The target is a sensory box histidine kinase/response regulator from Legionella.

Target sequence: MKILIMDDSATARALFKACFRNKPNYEIIEAKQINEALEKAKMNQMDLIVLDYNMPDLTGSEVAQIMKKNGVKGQFVLLTANTQQSVIDEAKALGFLDVIEKPISPESIDSLLARLT

Starting nanobody, numbered sequentially along the chain: QVQLVESGGGMVQPGGSLRLSCAASGFTIYDYIMSWVRRAPGKGPEWVSWIIARTGYTLYADSVKGRFTISRDNAKNTLYLQMNSLKPEDTALYYCARESNAISGEDYWGQGTQVTVSS

This is the structural model for those sequences.
Amino acid sequence: MKILIMDDSATARALFKACFRNKPNYEIIEAKQINEALEKAKMNQMDLIVLDYNMPDLTGSEVAQIMKKNGVKGQFVLLTANTQQSVIDEAKALGFLDVIEKPISPESIDSLLARLT
Amino acid sequence: QVQLVESGGGMVQPGGSLRLSCAASGFTIYDYIMSWVRRAPGKGPEWVSWIIARTGYTLYADSVKGRFTISRDNAKNTLYLQMNSLKPEDTALYYCARESNAISGEDYWGQGTQVTVSS
Repeated sequence: MKILIMDDSATARALFKACFRNKPNYEIIEAKQINEALEKAKMNQMDLIVLDYNMPDLTGSEVAQIMKKNGVKGQFVLLTANTQQSVIDEAKALGFLDVIEKPISPESIDSLLARLT
Repeated sequence: QVQLVESGGGMVQPGGSLRLSCAASGFTIYDYIMSWVRRAPGKGPEWVSWIIARTGYTLYADSVKGRFTISRDNAKNTLYLQMNSLKPEDTALYYCARESNAISGEDYWGQGTQVTVSS
């Protein structure tokens, strides 16, 4: 199973990858910018696409919309440190599979992966 | 009523330039991802450029990078496409589009403006 993580924070990407240390059936592919994410998602069929919500020039929801128009397939999940209802409502309206509160944990990853199976 | 009206198309020689405009009404472009889409004869839609009107962040298809520039004026509710170094393969009907806010939602398109690049 291939999982793309897009977050401009190297620390956030490292925490995400660490949650998969004992999960060898998952391949984690990193991106910090939308151009990189698009390139990697076109080169690989992604099963899951995990997007940070708050990035400097665009939100994770905006990234998801652009990726879909570029033919990227897979399930989209939003990461946010901000759990205000407006962020949750936006994700529901956009069709995200799930919204996960940062900082990511092994428990929240296990819960997410249970939703996939 | 959402409306998108494109203008500025025409005939140009290879290497020429055109500037397209899109007047939006019935909504504020600030709240949306706006794009230019083209349909060449006998082909499906090709998204050539996106702009996040809120921030001014832009993206381009590889086929137009370095040649086309998307821009907007939020105060005038207007989207622009500056097309330079035009090639015969750029010949198409060009549409202004308001991207859906839903991942799988439908976009709004204008009627399009024809761009023809030939000697």

Every structure and outcome here is a computed prediction, and none has been confirmed by experiment.

The binder's R54, in CDR2, forms a salt bridge with target E62. How would you characterise the impact of R54L on the bound state?

Prediction: The bound state is destabilised, and the starting design remains the incumbent. No reliable pose emerges, plausibly because leucine has no charge to pair with the glutamate.

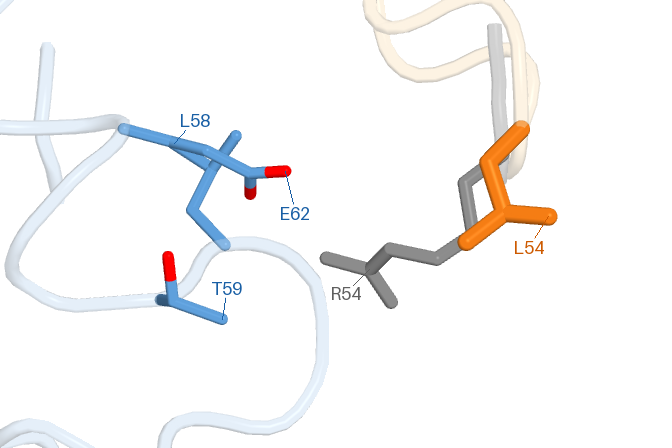
R54L beside target L58, T59 and E62, with the old side chain gray, the new one orange and target residues blue. Throughout, dashed lines are the polar contacts of just the one model drawn; the text follows the consensus of the predictions, so the two can differ.

In CDR1, binder I33 rests against target E62, Q65 and I66, while S100 in CDR3 grazes target Q65. Do I33R and S100Y together render the binder less effective?

Prediction: Yes, far less effective, and the candidate cannot be placed with confidence. Two larger side chains may crowd the same target helix, though neither can be blamed alone.

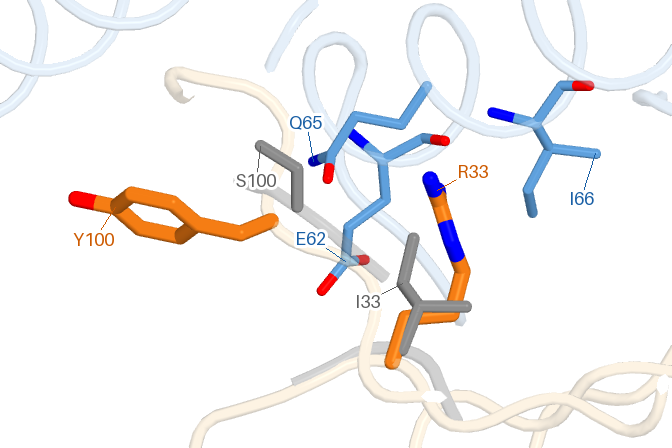
I33R and S100Y, laid onto the earlier design's pose, near target E62, Q65 and I66.

The binder's W50 contacts target N70, and its CDR2 neighbour I52 lies against target L58 and E62. Will W50S with I52F let the binder engage more strongly?

Prediction: No, much less strongly. The binding mode is uncertain, and the cause could be the lost indole ring, the bulkier phenylalanine or both.

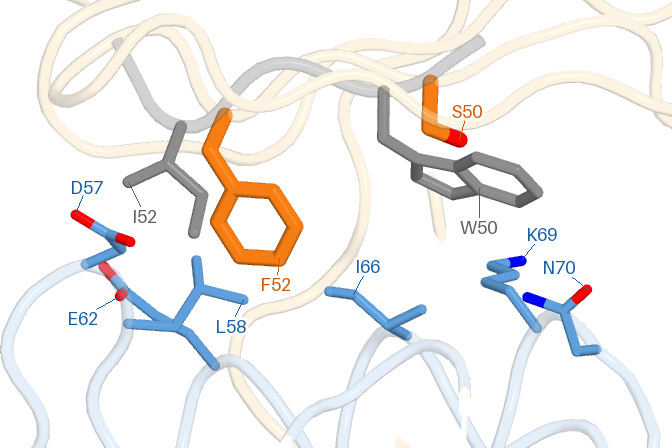
W50S and I52F among target L58, E62, I66, K69 and N70.

Binder Y57, also in CDR2, packs against target I34, D57 and L58. Is Y57K worth synthesising if your goal is tighter binding?

Prediction: No, it probably binds far worse. No dependable pose results. A flexible, charged lysine presumably cannot cover the two hydrophobic side chains as an aromatic ring does.

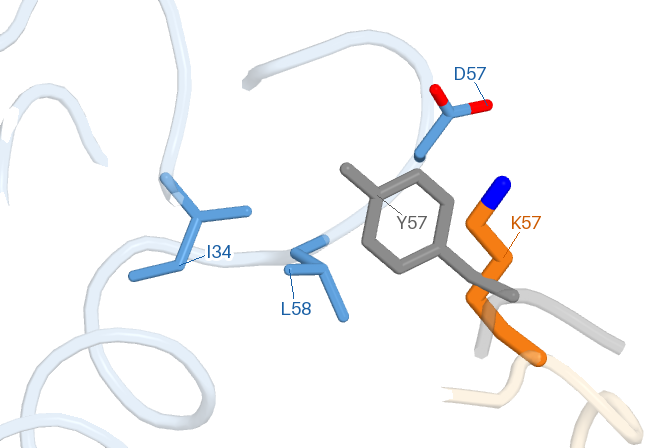
Y57K beside target I34, D57 and L58.

In CDR3, binder E99 leans on target K69. What does E99D do to the bound state?

Prediction: It is essentially unaltered, and the incumbent stays. The shorter aspartate hardly reaches the lysine, suggesting that the glutamate's contact contributes little.

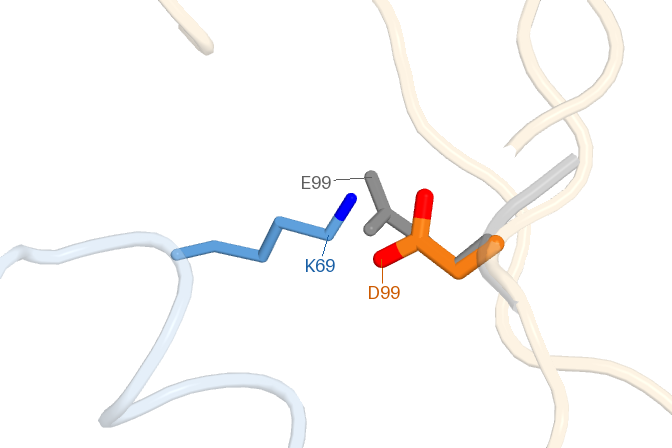
E99D next to target K69.

Return to binder W50, which sits against target N70. Does W50Y make the binder less effective?

Prediction: No, more effective, and this candidate becomes the incumbent. The tyrosine only brushes target K69 and N70, and binder L59 loses its packing against target I66, so the contacts do not explain the gain.

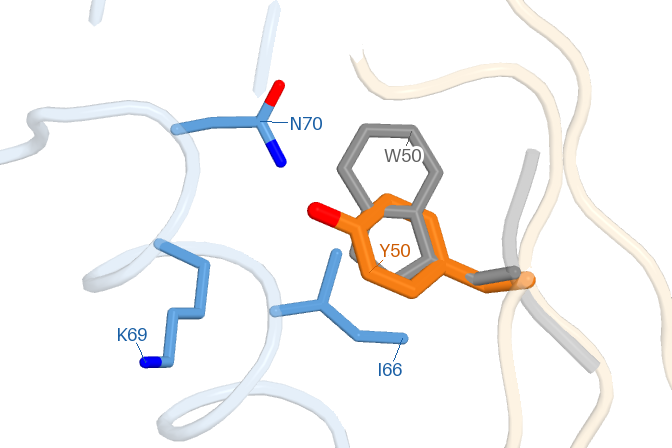
W50Y near target I66, K69 and N70.

The binder's CDR3 makes glancing contacts through S100, with target Q65, and through A102, with target A93 and L94. Will S100Y plus A102R strengthen engagement?

Prediction: No, they weaken it greatly, leaving no trustworthy pose. This loop may need small residues here, although neither mutation is tested alone.

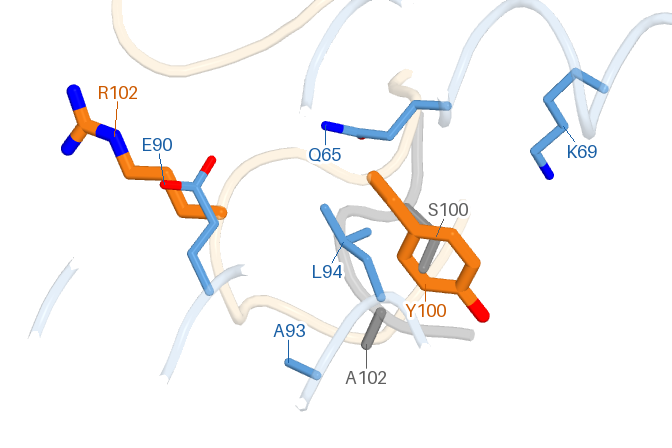
S100Y and A102R with target Q65, K69, E90, A93 and L94.

Binder R54 still pairs with target E62. Is R54H worth making for tighter binding?

Prediction: No, it probably binds far worse. The pose is unresolved. Histidine is shorter and mostly neutral, so, like leucine, it likely forfeits the salt bridge.

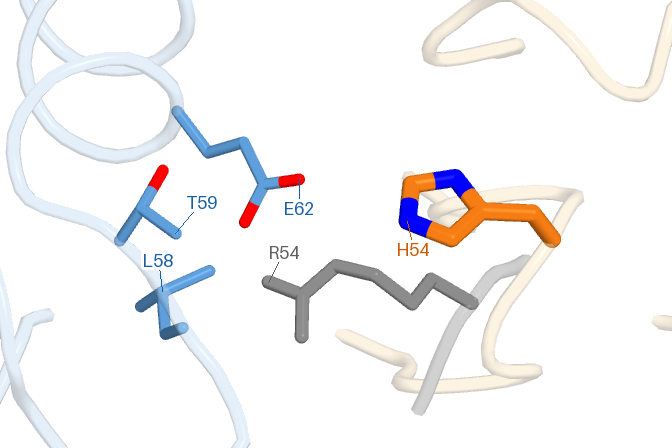
R54H beside target L58, T59 and E62.

In the incumbent's CDR2, L59 lightly touches target N35, L38 and I66. How does L59S affect the bound state?

Prediction: It is strongly destabilised, with no reliable placement. Light as leucine's contacts are, it may shelter a hydrophobic patch that a small, polar serine leaves exposed.

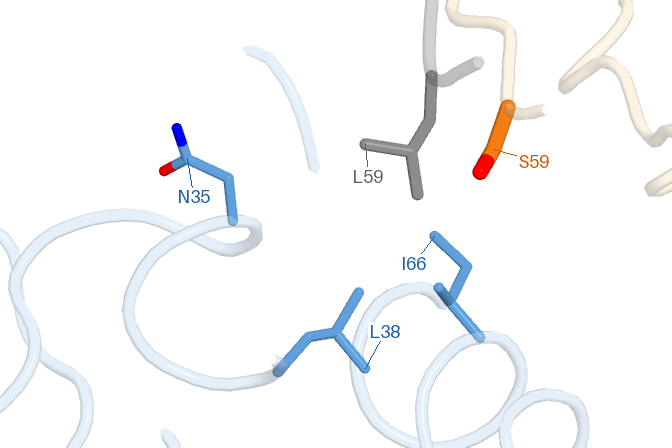
L59S near target N35, L38 and I66.

Binder I103, in CDR3, packs against target L94 and shares a backbone hydrogen bond with target A93. Does I103W render the binder less effective?

Prediction: Yes, less effective. Tryptophan reaches target A64, K68, F76 and L94, but the hydrogen bond disappears. Accommodating the ring may displace the loop, costing more than the wider contact returns.

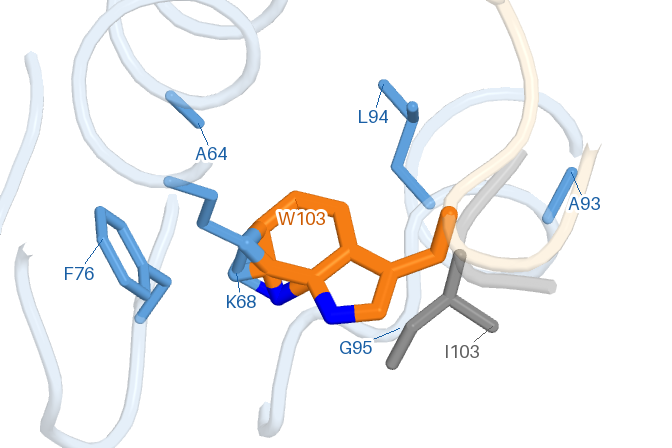
I103W among target A64, K68, F76, A93 and L94.

The binder's T55, in CDR2, rests on target D57 and hydrogen bonds to its backbone. Will T55V let the binder engage more strongly?

Prediction: No, far less strongly, and no convincing pose emerges. Valine has nearly the same shape but lacks the hydroxyl, which points to the hydrogen bond as the important feature.

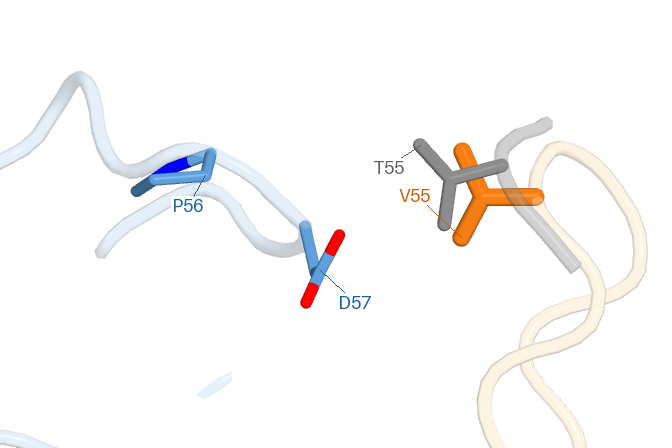
T55V beside target P56 and D57.

In the incumbent, E99 only skims target Q65 and K69, while I103 has its backbone bond to target A93 and packing against L94. Is a candidate combining E99I and I103K worth synthesising?

Prediction: Yes, it likely binds more tightly, and it becomes the incumbent. Binder I99 packs against target K69, K103 keeps the backbone bond while contacting target L94 and G95, and binder S100 gains a backbone hydrogen bond to target Q65. Isoleucine may suit the hydrocarbon stem of the target lysine, but the credit cannot be divided between the mutations.

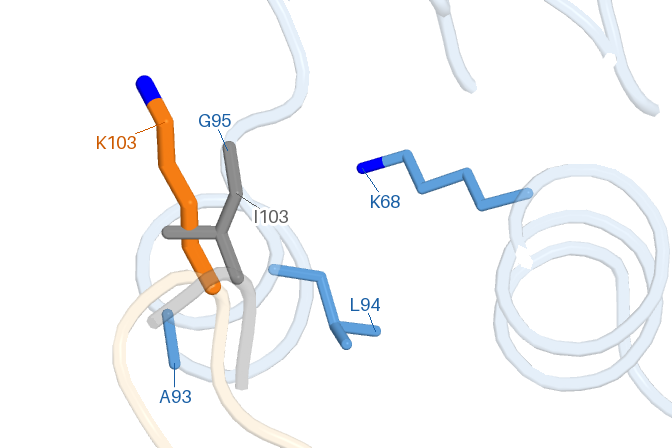
I103K with target K68, A93, L94 and G95.

Binder L59 now lies against target I34. How would you characterise the impact of L59P?

Prediction: The bound state is greatly destabilised. Proline keeps that contact, but binder W47 moves from target K69 to N35 and L38, and binder Y60 gains a backbone hydrogen bond to target N35. Binder Y50 and T55 lose their packing against target K69 and D57, respectively. Proline's constrained backbone may be shifting the whole binding face.

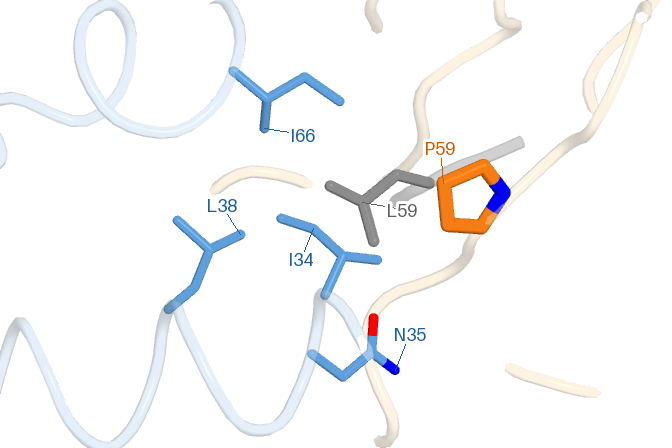
L59P near target I34, N35, L38 and I66.

Binder I33 still nestles against target E62, Q65 and I66. Does I33F make the binder less effective?

Prediction: Yes, far less effective. The candidate has no dependable pose. Since phenylalanine is also hydrophobic, size or shape is the likely problem against this helix.

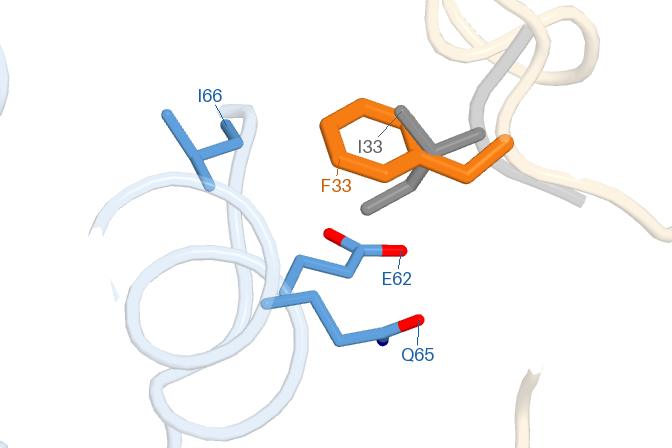
I33F beside target E62, Q65 and I66.

Binder T55 hydrogen bonds to the backbone of target D57, and binder L59 contacts target I34. Will T55L with L59H strengthen engagement?

Prediction: No, engagement is much weaker and the pose uncertain. Leucine, like valine, cannot supply the side-chain hydrogen bond, and histidine may be too polar for its patch. Their separate costs are unknown.

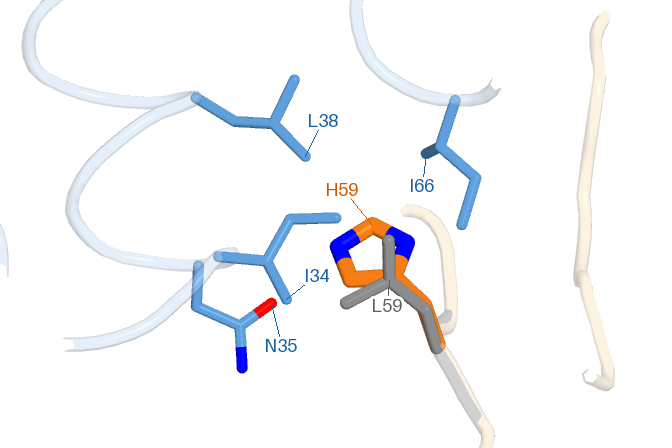
L59H, with the variant laid onto the earlier design's pose, near target I34, N35, L38 and I66.

In CDR3, binder D107 forms a salt bridge with target K69. Is D107E worth making for tighter binding?

Prediction: Probably not; binding looks unchanged, and the incumbent stays. Glutamate preserves the bridge, suggesting that either acid's length serves. Elsewhere, binder A102 gains contact with target E90, while binder K103 releases target A93, L94 and G95.

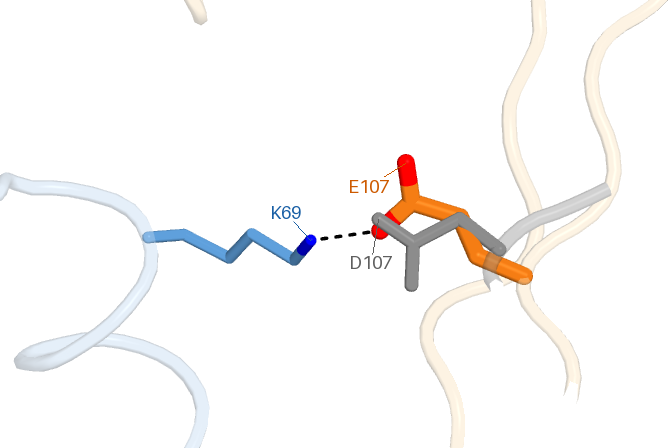
D107E next to target K69.

Binder Y50 now packs against target I66 and K69 and hydrogen bonds to target N70. What does Y50W do to the bound state?

Prediction: It is stabilised, and this candidate becomes the incumbent. Tryptophan keeps the packing without the hydrogen bond. Binder A102 gains contact with target E90, while binder I99 loses its packing against target K69 and binder K103 loses target A93 and L94. These contacts offer no clear explanation. Because tyrosine is favoured before E99I and I103K arrive, the preferred ring seems to depend on CDR3.

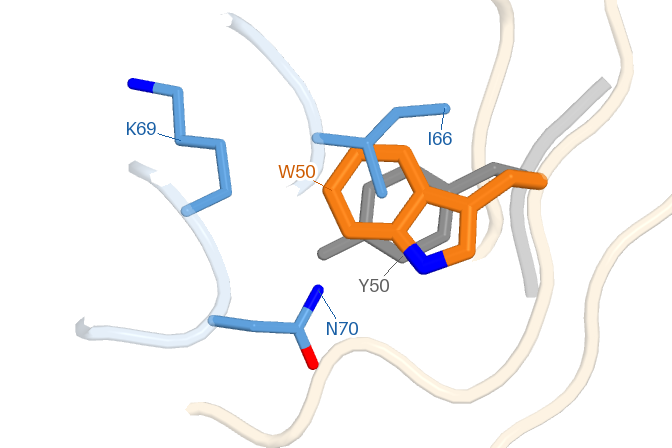
Y50W near target I66, K69 and N70.

Binder I52 sits against target L58 and E62. Does I52R render the binder less effective?

Prediction: Yes, far less effective. The arginine forms a salt bridge with target E62, but binder R54 loses its own. Binder T55 also loses its hydrogen bond, and binder I33 its contact with target I66, although binder L59 and I99 gain packing against target I66 and K69, respectively. The two arginines probably compete for one glutamate, unsettling CDR2.

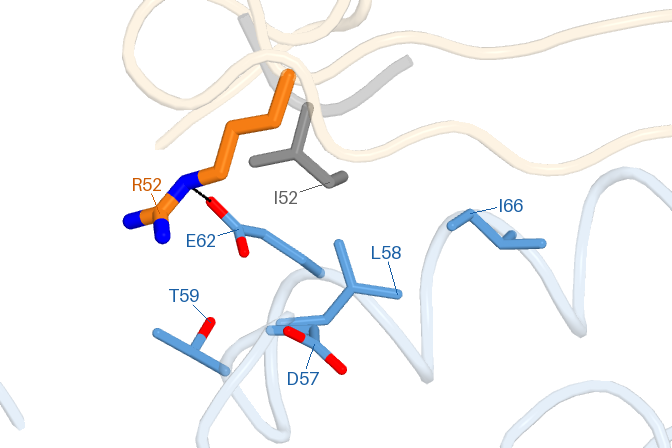
I52R among target D57, L58, T59, E62 and I66.

The best candidate overall carries E99I and I103K, with tryptophan back at position 50. Its interface is modelled with confidence, and it is predicted to bind far better than the start.

Final sequence: QVQLVESGGGMVQPGGSLRLSCAASGFTIYDYIMSWVRRAPGKGPEWVSWIIARTGYTLYADSVKGRFTISRDNAKNTLYLQMNSLKPEDTALYYCARISNAKSGEDYWGQGTQVTVSS

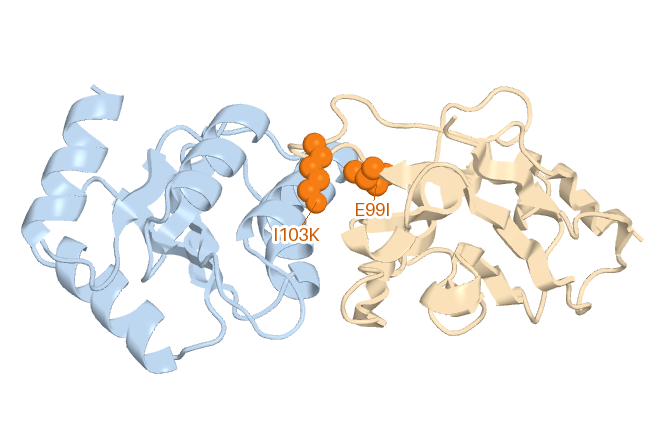
The final complex, with the target pale blue, the binder pale orange and side chains that differ from the start as orange spheres.

So what does this target want from a binder? The predictions favour an interface carried largely by CDR2: a compact hydrophobic I52 against target L58 and E62, a positive R54 paired with target E62, and the T55 hydroxyl bonded to the backbone of target D57. Beside them, the binder's aromatic Y57 and aliphatic L59 cover the patch around target I34, while I33 in CDR1 fits against the helix bearing target Q65 and I66.

Around target K69, they favour an aromatic residue at binder position 50, alongside framework W47, and either acid at 107. Tryptophan is preferred at 50 once the binder has I99 and K103, a pair that helps even though neither makes a notable contact in the final model.

The predictions argue against removing the binder's charge at 54, hydroxyl at 55 or ring at 57, and against serine or proline at 59. They also disfavour bulky aromatics at 33 or 103, enlarging 100 and 102 together, and a competing arginine at 52.